# Shaping a Minibinder Against a DNA Packaging Protein

The surface covered on the target, a DNA packaging protein, is largely helical. It mixes nonpolar and aromatic side chains with acidic ones, and it takes in the amino terminus and neighboring loops. A 91-residue minibinder lies against it using its third and fourth helices.

Target sequence: MQLTAEELKLLKKHCKIDHNSEDDLLEIYYSWAFHEIASAVTDEPSKYIDWFKSHPLFARATYPLASYYFENRIAYLDRDLSLAPHMVLSTVHKLRGSFEQFLESENDEI

Starting binder sequence: SEFILRVLEEALRKAEEKYKNGKNPKEAFNEIRDLLKEFVEKYKDNPKLFFIFSTAYDVMDKLKDSEDPEYIKEIIEDIILFLKLKVKKAQ

Here is the predicted structure of the unmutated complex.
Amino acid sequence: MQLTAEELKLLKKHCKIDHNSEDDLLEIYYSWAFHEIASAVTDEPSKYIDWFKSHPLFARATYPLASYYFENRIAYLDRDLSLAPHMVLSTVHKLRGSFEQFLESENDEI
Amino acid sequence: SEFILRVLEEALRKAEEKYKNGKNPKEAFNEIRDLLKEFVEKYKDNPKLFFIFSTAYDVMDKLKDSEDPEYIKEIIEDIILFLKLKVKKAQ
């Protein structure tokens, strides 16, 4: 789940980073956040990567979570979303609802 | 399963050992990336494992041109931690 140059610029703005010396670490923390948020929404996140990347609530959850990983620089992977900023959890809840509506619209397409 | 975790841990331990025995961290990085590519193919039919291994592989593939040994070490350590915790959780 790779960052585009535009996405990296937005993530760095969210993290208040004005340099390029940690871009590799930001890629890692974004990827962990991507994995965590997408896995919280569905058991088949790999099937819907484009849907996640195109949905504004997904970025709204993943950027703060990646920033949290970056700021804390911890082995946070044994933590679940309950330790993340509350805004992330509320955004994931909304994203699940939106994903369920999306799946229903696909099933109605015959 | 517990078998997948044991195979993964042994491969990661061997890569770390080569790193400590005078191999540069880039060689260990490439060995881990090759292992992850193999596991992505092997576990395509397990959505949780496939997503774990493909996520880790994509990170290493994006960062494959990193040359700073200390940065490469940091990438390896973060990849190892991610894999151990998420594979254990997926079992």

All structures and binding outcomes here are computed predictions, and none is measured in the laboratory. Each round makes one swap in the working design, the best binder so far, and is judged against it.

## Round 1: Phenylalanine 50 to methionine

Binder Phe50, on helix 3, rests against target Ser46. The swap is flagged as probably binding more loosely, so Phe50 stays.

The variant cannot be placed reliably on the target. A flat, rigid ring may cover this spot better than a flexible chain does.

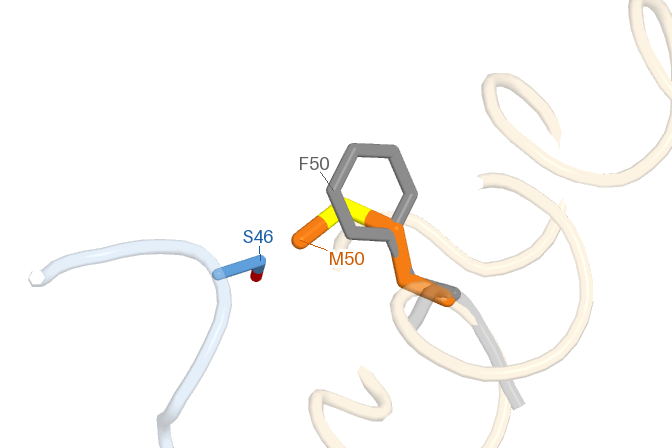
Phenylalanine 50 to methionine near target Ser46, with the old side chain gray, the new one orange and the target blue. The close-ups each come from a single predicted structure, whose polar contacts are dashed; the description keeps to bonds found in a majority of the models.

## Round 2: Phenylalanine 82 to tyrosine

Binder Phe82, on helix 4, lies against target Trp32, His35 and Leu77. The predicted verdict is far worse binding, and the swap is dropped.

No dependable bound structure emerges. Tyrosine adds only a hydroxyl, which may be costly to bury among these side chains.

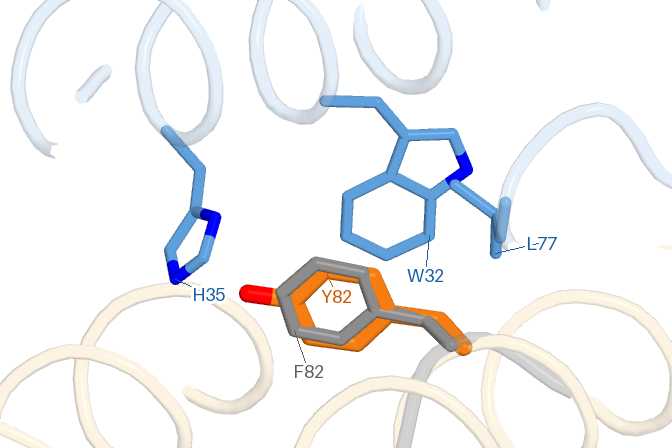
Phenylalanine 82 to tyrosine, overlaid on the earlier design's pose, with target Trp32, His35 and Leu77.

## Round 3: Lysine 86 to glutamine

Binder Lys86, on helix 4, touches target His35 and forms a salt bridge with target Glu36. With this swap, the binder is expected to hold far less strongly, so Lys86 remains.

The variant's placement is uncertain. Glutamine is neutral, making the loss of charge pairing a likely cause.

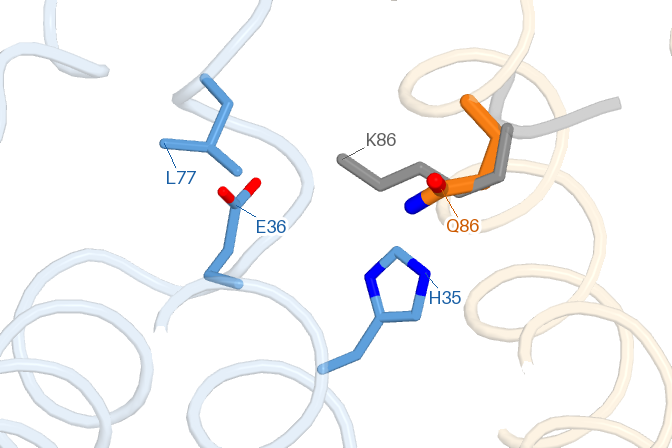
Lysine 86 to glutamine, with target His35, Glu36 and Leu77.

## Round 4: Aspartate 78 to glutamate

Binder Asp78, on helix 4, only grazes target Leu25, Ile28, Tyr29 and Trp32. The swap appears to leave predicted affinity far higher, and Glu78 enters the working design.

Glu78 packs against target Ile28 and Tyr29 and hydrogen-bonds to Tyr29, while binder Leu81 eases away from target Leu77. The extra methylene probably supplies both packing surface and the reach to bring the carboxylate to its partner.

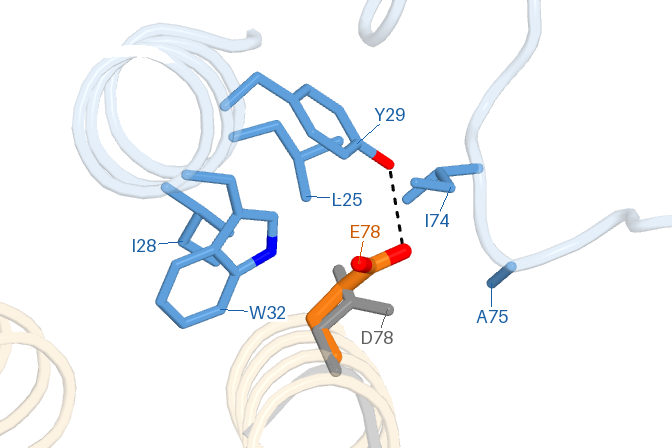
Aspartate 78 to glutamate, with target Leu25, Ile28, Tyr29 and Trp32.

## Round 5: Leucine 81 to methionine

Binder Leu81, on helix 4, now just brushes target Ile74 and Leu77. According to the model, the swap likely has little effect on binding, and Leu81 is kept.

Met81 finds no lasting contact, which suggests that this position contributes little.

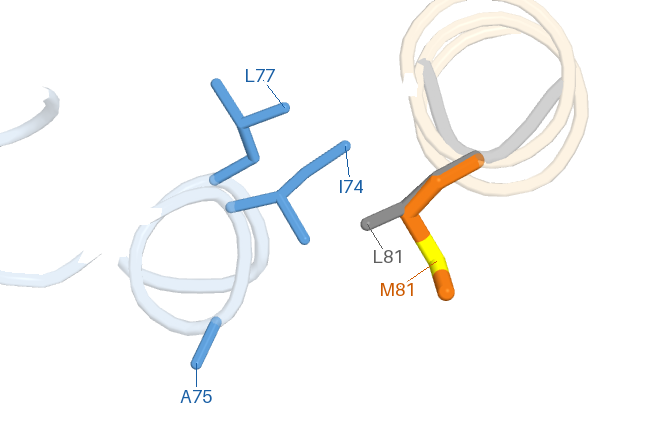
Leucine 81 to methionine, with target Ile74, Ala75 and Leu77.

## Round 6: Isoleucine 52 to histidine

Binder Ile52, on helix 3, makes only glancing contact with target His35. Predicted binding is impaired by the swap, so Ile52 stays.

His52 gains a hydrogen bond to target His35, so the contacts alone do not explain the decline. The polar ring may cost more in desolvation or internal packing than the bond repays.

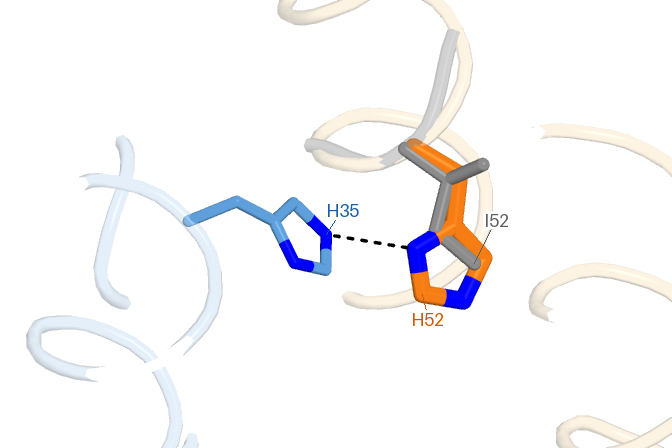
Isoleucine 52 to histidine, beside target His35.

## Round 7: Glutamate 78 to valine

Binder Glu78 lies against target Ile28 and Tyr29, hydrogen-bonding to the latter. The prediction flags this variant as probably much looser, and Glu78 is retained.

The model finds no convincing placement. Valine is short, has no polar group and is less suited to helices, so it plausibly gives up both reach and bonding.

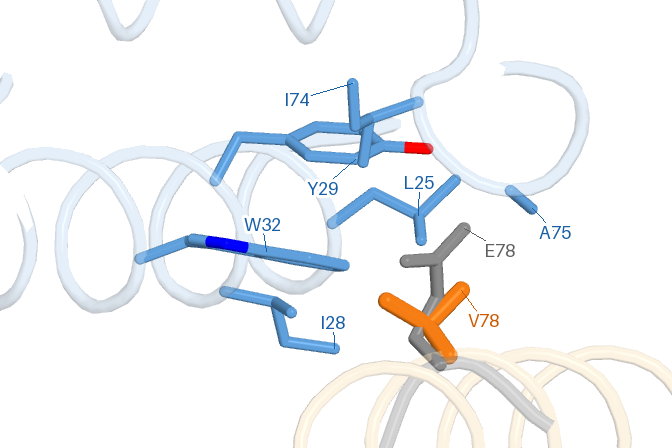
Glutamate 78 to valine, with target Leu25, Ile28, Tyr29 and Trp32.

## Round 8: Glutamate 74 to aspartate

Binder Glu74, on helix 4, leans on target Leu25. The computed call is no real difference, so the working design is unchanged.

The shorter Asp74 keeps no consistent contact, and binder Leu63 loses touch with target Glu27. Both lost contacts appear dispensable.

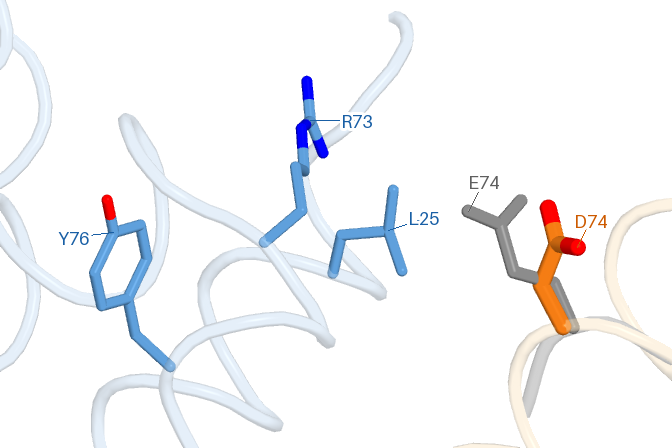
Glutamate 74 to aspartate, with target Leu25, Arg73 and Tyr76.

## Round 9: Leucine 81 to glutamine

Binder Leu81 sits at the margin of target Ile74 and Leu77. Edited this way, the binder is predicted to hold about as strongly, and Leu81 stays.

Gln81 settles against target Tyr76. With leucine, methionine and glutamine faring alike, polarity seems to matter little here.

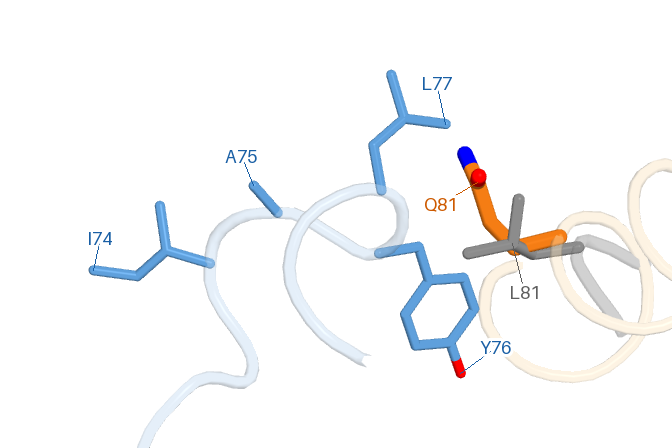
Leucine 81 to glutamine, with target Ile74, Ala75, Tyr76 and Leu77.

## Round 10: Valine 59 to methionine

Binder Val59, on helix 3, presses against target Trp32. It would seem that the swap leaves modelled affinity far lower, and it is set aside.

Met59 touches target Ile28, Ser31 and Trp32, and binder Tyr71 and Leu81 gain contacts. However, binder Thr55 leaves target Trp32, binder Leu63 leaves target Glu27, and binder Lys62 loses its hydrogen bond to the target's Leu3 backbone. The longer side chain may act as a wedge that unseats helix 3.

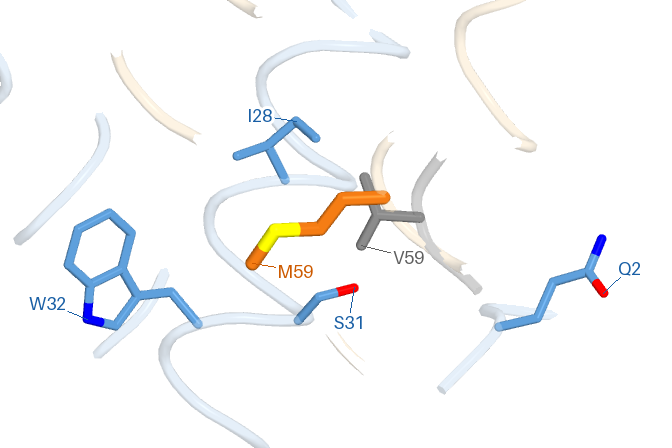
Valine 59 to methionine, with target Gln2, Ile28, Ser31 and Trp32.

## Round 11: Leucine 63 to arginine

Binder Leu63, on helix 3, contacts target Asp24, Glu27 and Ile28. From what the model says, binding likely changes little, so Leu63 remains.

Arg63 still packs against target Asp24 and Ile28 and adds a salt bridge to Asp24. Binder Thr55 and Tyr71 gain hydrogen bonds, but binder Lys62 loses its bond to target Leu3 and its packing against target Glu27. The gains and losses may cancel.

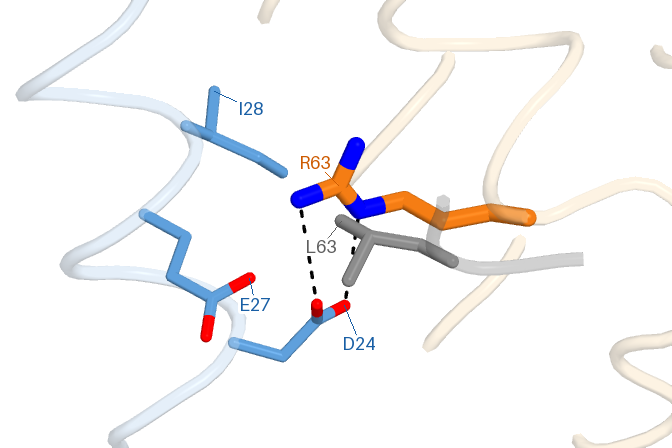
Leucine 63 to arginine, with target Asp24, Glu27 and Ile28.

## Round 12: Asparagine 24 to serine

Binder Asn24 occupies a loop and has no persistent contact with the target. Predicted binding is preserved, and the swap is not carried forward.

Ser24 also stays clear of the interface, which probably explains the indifference.

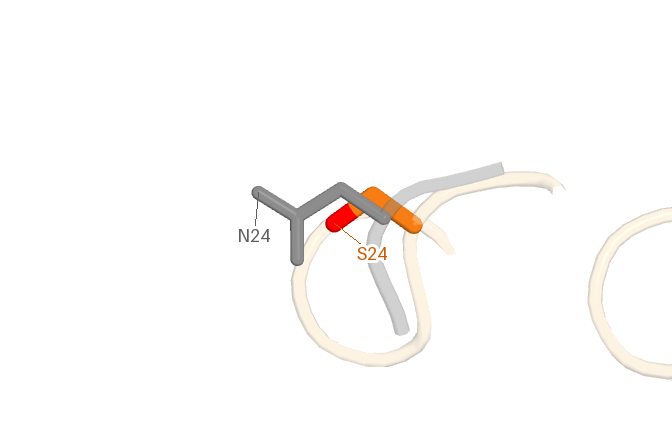
Asparagine 24 to serine, with no target residue near enough to draw.

## Round 13: Tyrosine 71 to histidine

Binder Tyr71, on helix 4, rests on target Leu25 and hydrogen-bonds to the backbone of target Ser21. The model flags the variant as probably tighter, and His71 joins Glu78 in the working design.

His71 only skims target Ser21 and Asp24, so the contacts do not account for the gain. A smaller ring may simply fit this edge more easily.

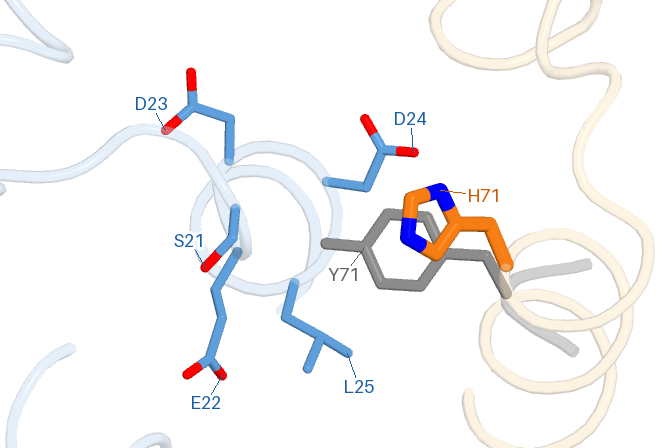
Tyrosine 71 to histidine, with target Ser21 through Leu25.

## Round 14: Phenylalanine 82 to tyrosine

In the current working design, binder Phe82 meets target Trp32 and His35. The predicted call on the swap is far worse, and Phe82 stays.

Tyr82 keeps the same partners. Elsewhere, binder Glu74 regains target Leu25, binder Pro47 leaves target Glu44, and binder Lys86 loses a hydrogen bond to the target's Leu77 backbone. Together with round 2, this suggests that the site accommodates a hydroxyl poorly.

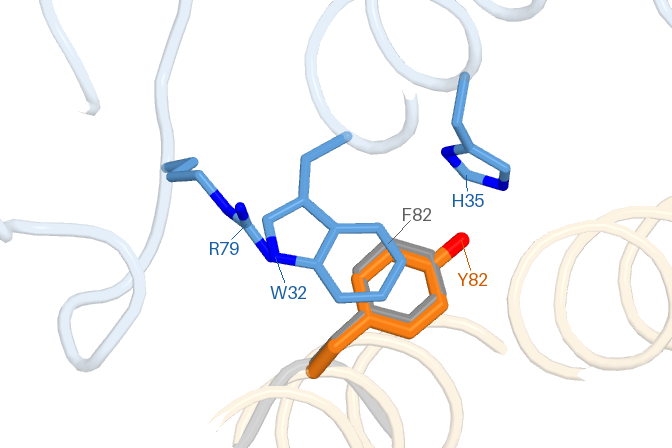
Phenylalanine 82 to tyrosine, with target Trp32, His35 and Arg79.

## Round 15: Phenylalanine 82 to methionine

This swap replaces the binder ring lying against target Trp32 and His35 with a flexible nonpolar chain. So edited, the binder is expected to hold far less strongly, and Phe82 is kept.

Met82 touches target Ile28 and Trp32 but misses His35. Binder Val59 and Ile79 both come off target Trp32, with Val59 moving onto target Glu27 and Ile28. Hydrophobicity alone seems insufficient, and the phenyl ring's shape probably keeps its neighbors in register.

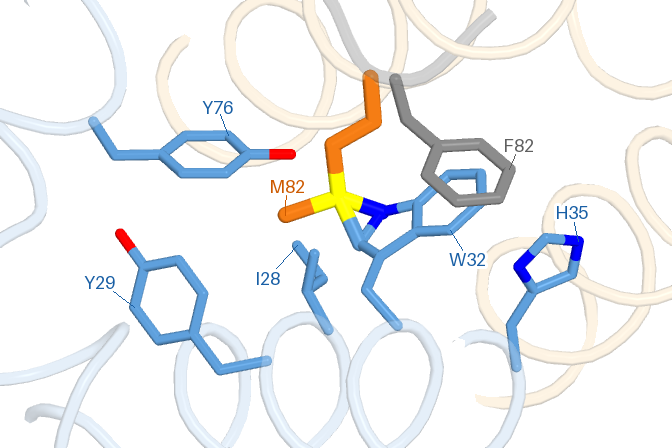
Phenylalanine 82 to methionine, with target Ile28, Tyr29, Trp32 and His35.

## Round 16: Aspartate 58 to glutamate

Binder Asp58, on helix 3, makes a backbone hydrogen bond with target Gln2. The swap appears to leave computed affinity about where it was, so Asp58 remains.

Glu58 lies against target Met1. Binder Glu78 gains a hydrogen bond to target Trp32 and a salt bridge with target Arg79, while binder Leu81, Leu85 and Lys86 give up contacts. The exchange seems roughly even.

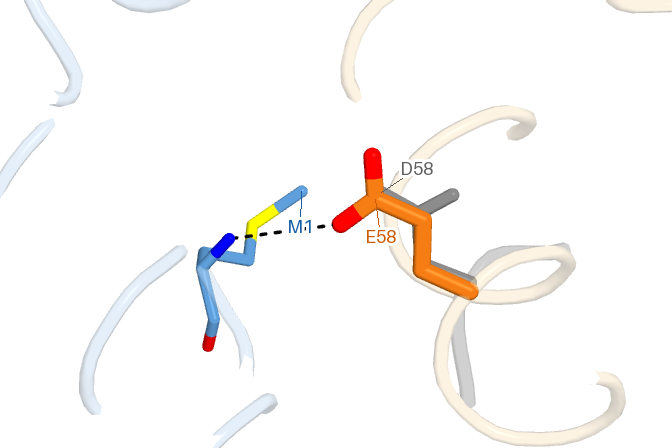
Aspartate 58 to glutamate, beside target Met1.

## Round 17: Phenylalanine 51 to tyrosine

Binder Phe51, on helix 3, nestles among target Met1, Phe34, His35, Ala38, Pro45, Ser46 and Ile49. By the model's account, the swap likely diminishes binding greatly, and it is dropped.

Tyr51 no longer meets target Met1, Phe34 or Ala38, and binder Pro47 and Thr55 lose contacts nearby. The hydroxyl probably keeps the ring from seating fully in this largely nonpolar pocket.

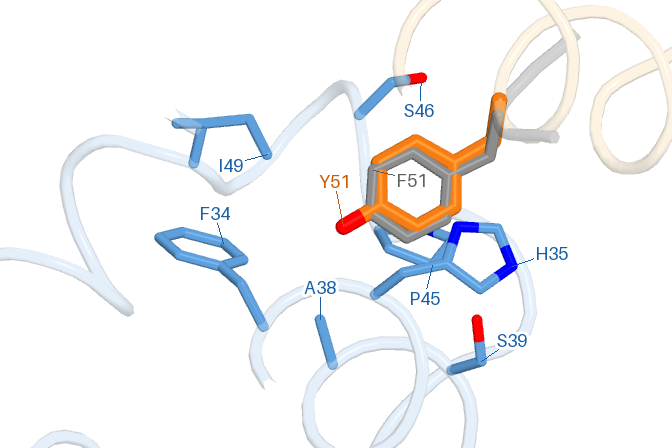
Phenylalanine 51 to tyrosine, with target Phe34, His35, Ala38, Pro45, Ser46 and Ile49.

## The resulting design

The best design in the series carries aspartate 78 to glutamate and tyrosine 71 to histidine. It is predicted to bind far better than the start, and its interface is modelled with confidence.

Final binder sequence: SEFILRVLEEALRKAEEKYKNGKNPKEAFNEIRDLLKEFVEKYKDNPKLFFIFSTAYDVMDKLKDSEDPEHIKEIIEEIILFLKLKVKKAQ

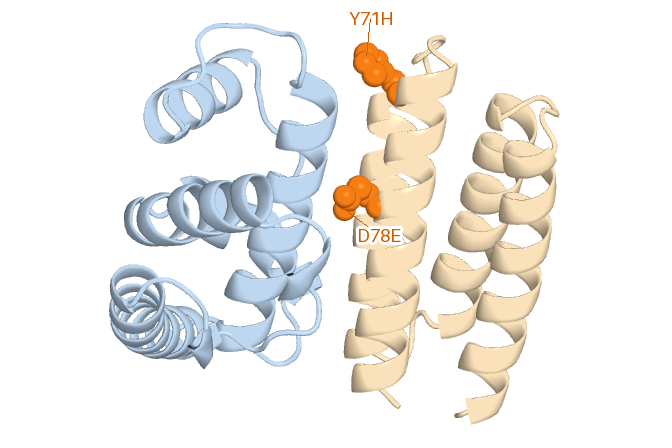
The final complex, with the target pale blue, the binder pale orange and the side chains that differ from the start as orange spheres.

## What this target wants from a binder

The predictions favor an interface built on phenylalanines: binder Phe51 in the pocket around target Phe34 and Ala38, binder Phe82 against target Trp32 and His35, and, less decisively, binder Phe50 over target Ser46. They also favor a compact side chain at binder position 59, beside target Trp32.

Among polar residues, they favor binder Glu78, long enough to bond with target Tyr29, and binder Lys86, whose charge complements target Glu36. Histidine is preferred to tyrosine at binder position 71, for unclear reasons. Binder positions 24, 58, 63, 74 and 81 tolerate the swaps tried.

On the binder, the predictions argue against hydroxyls on the rings at 51 and 82, methionine at 50, 59 or 82, histidine at 52, a short side chain at 78, and loss of the charge at 86. An added contact is no guarantee of better predicted binding, particularly when it displaces the packing around target Trp32.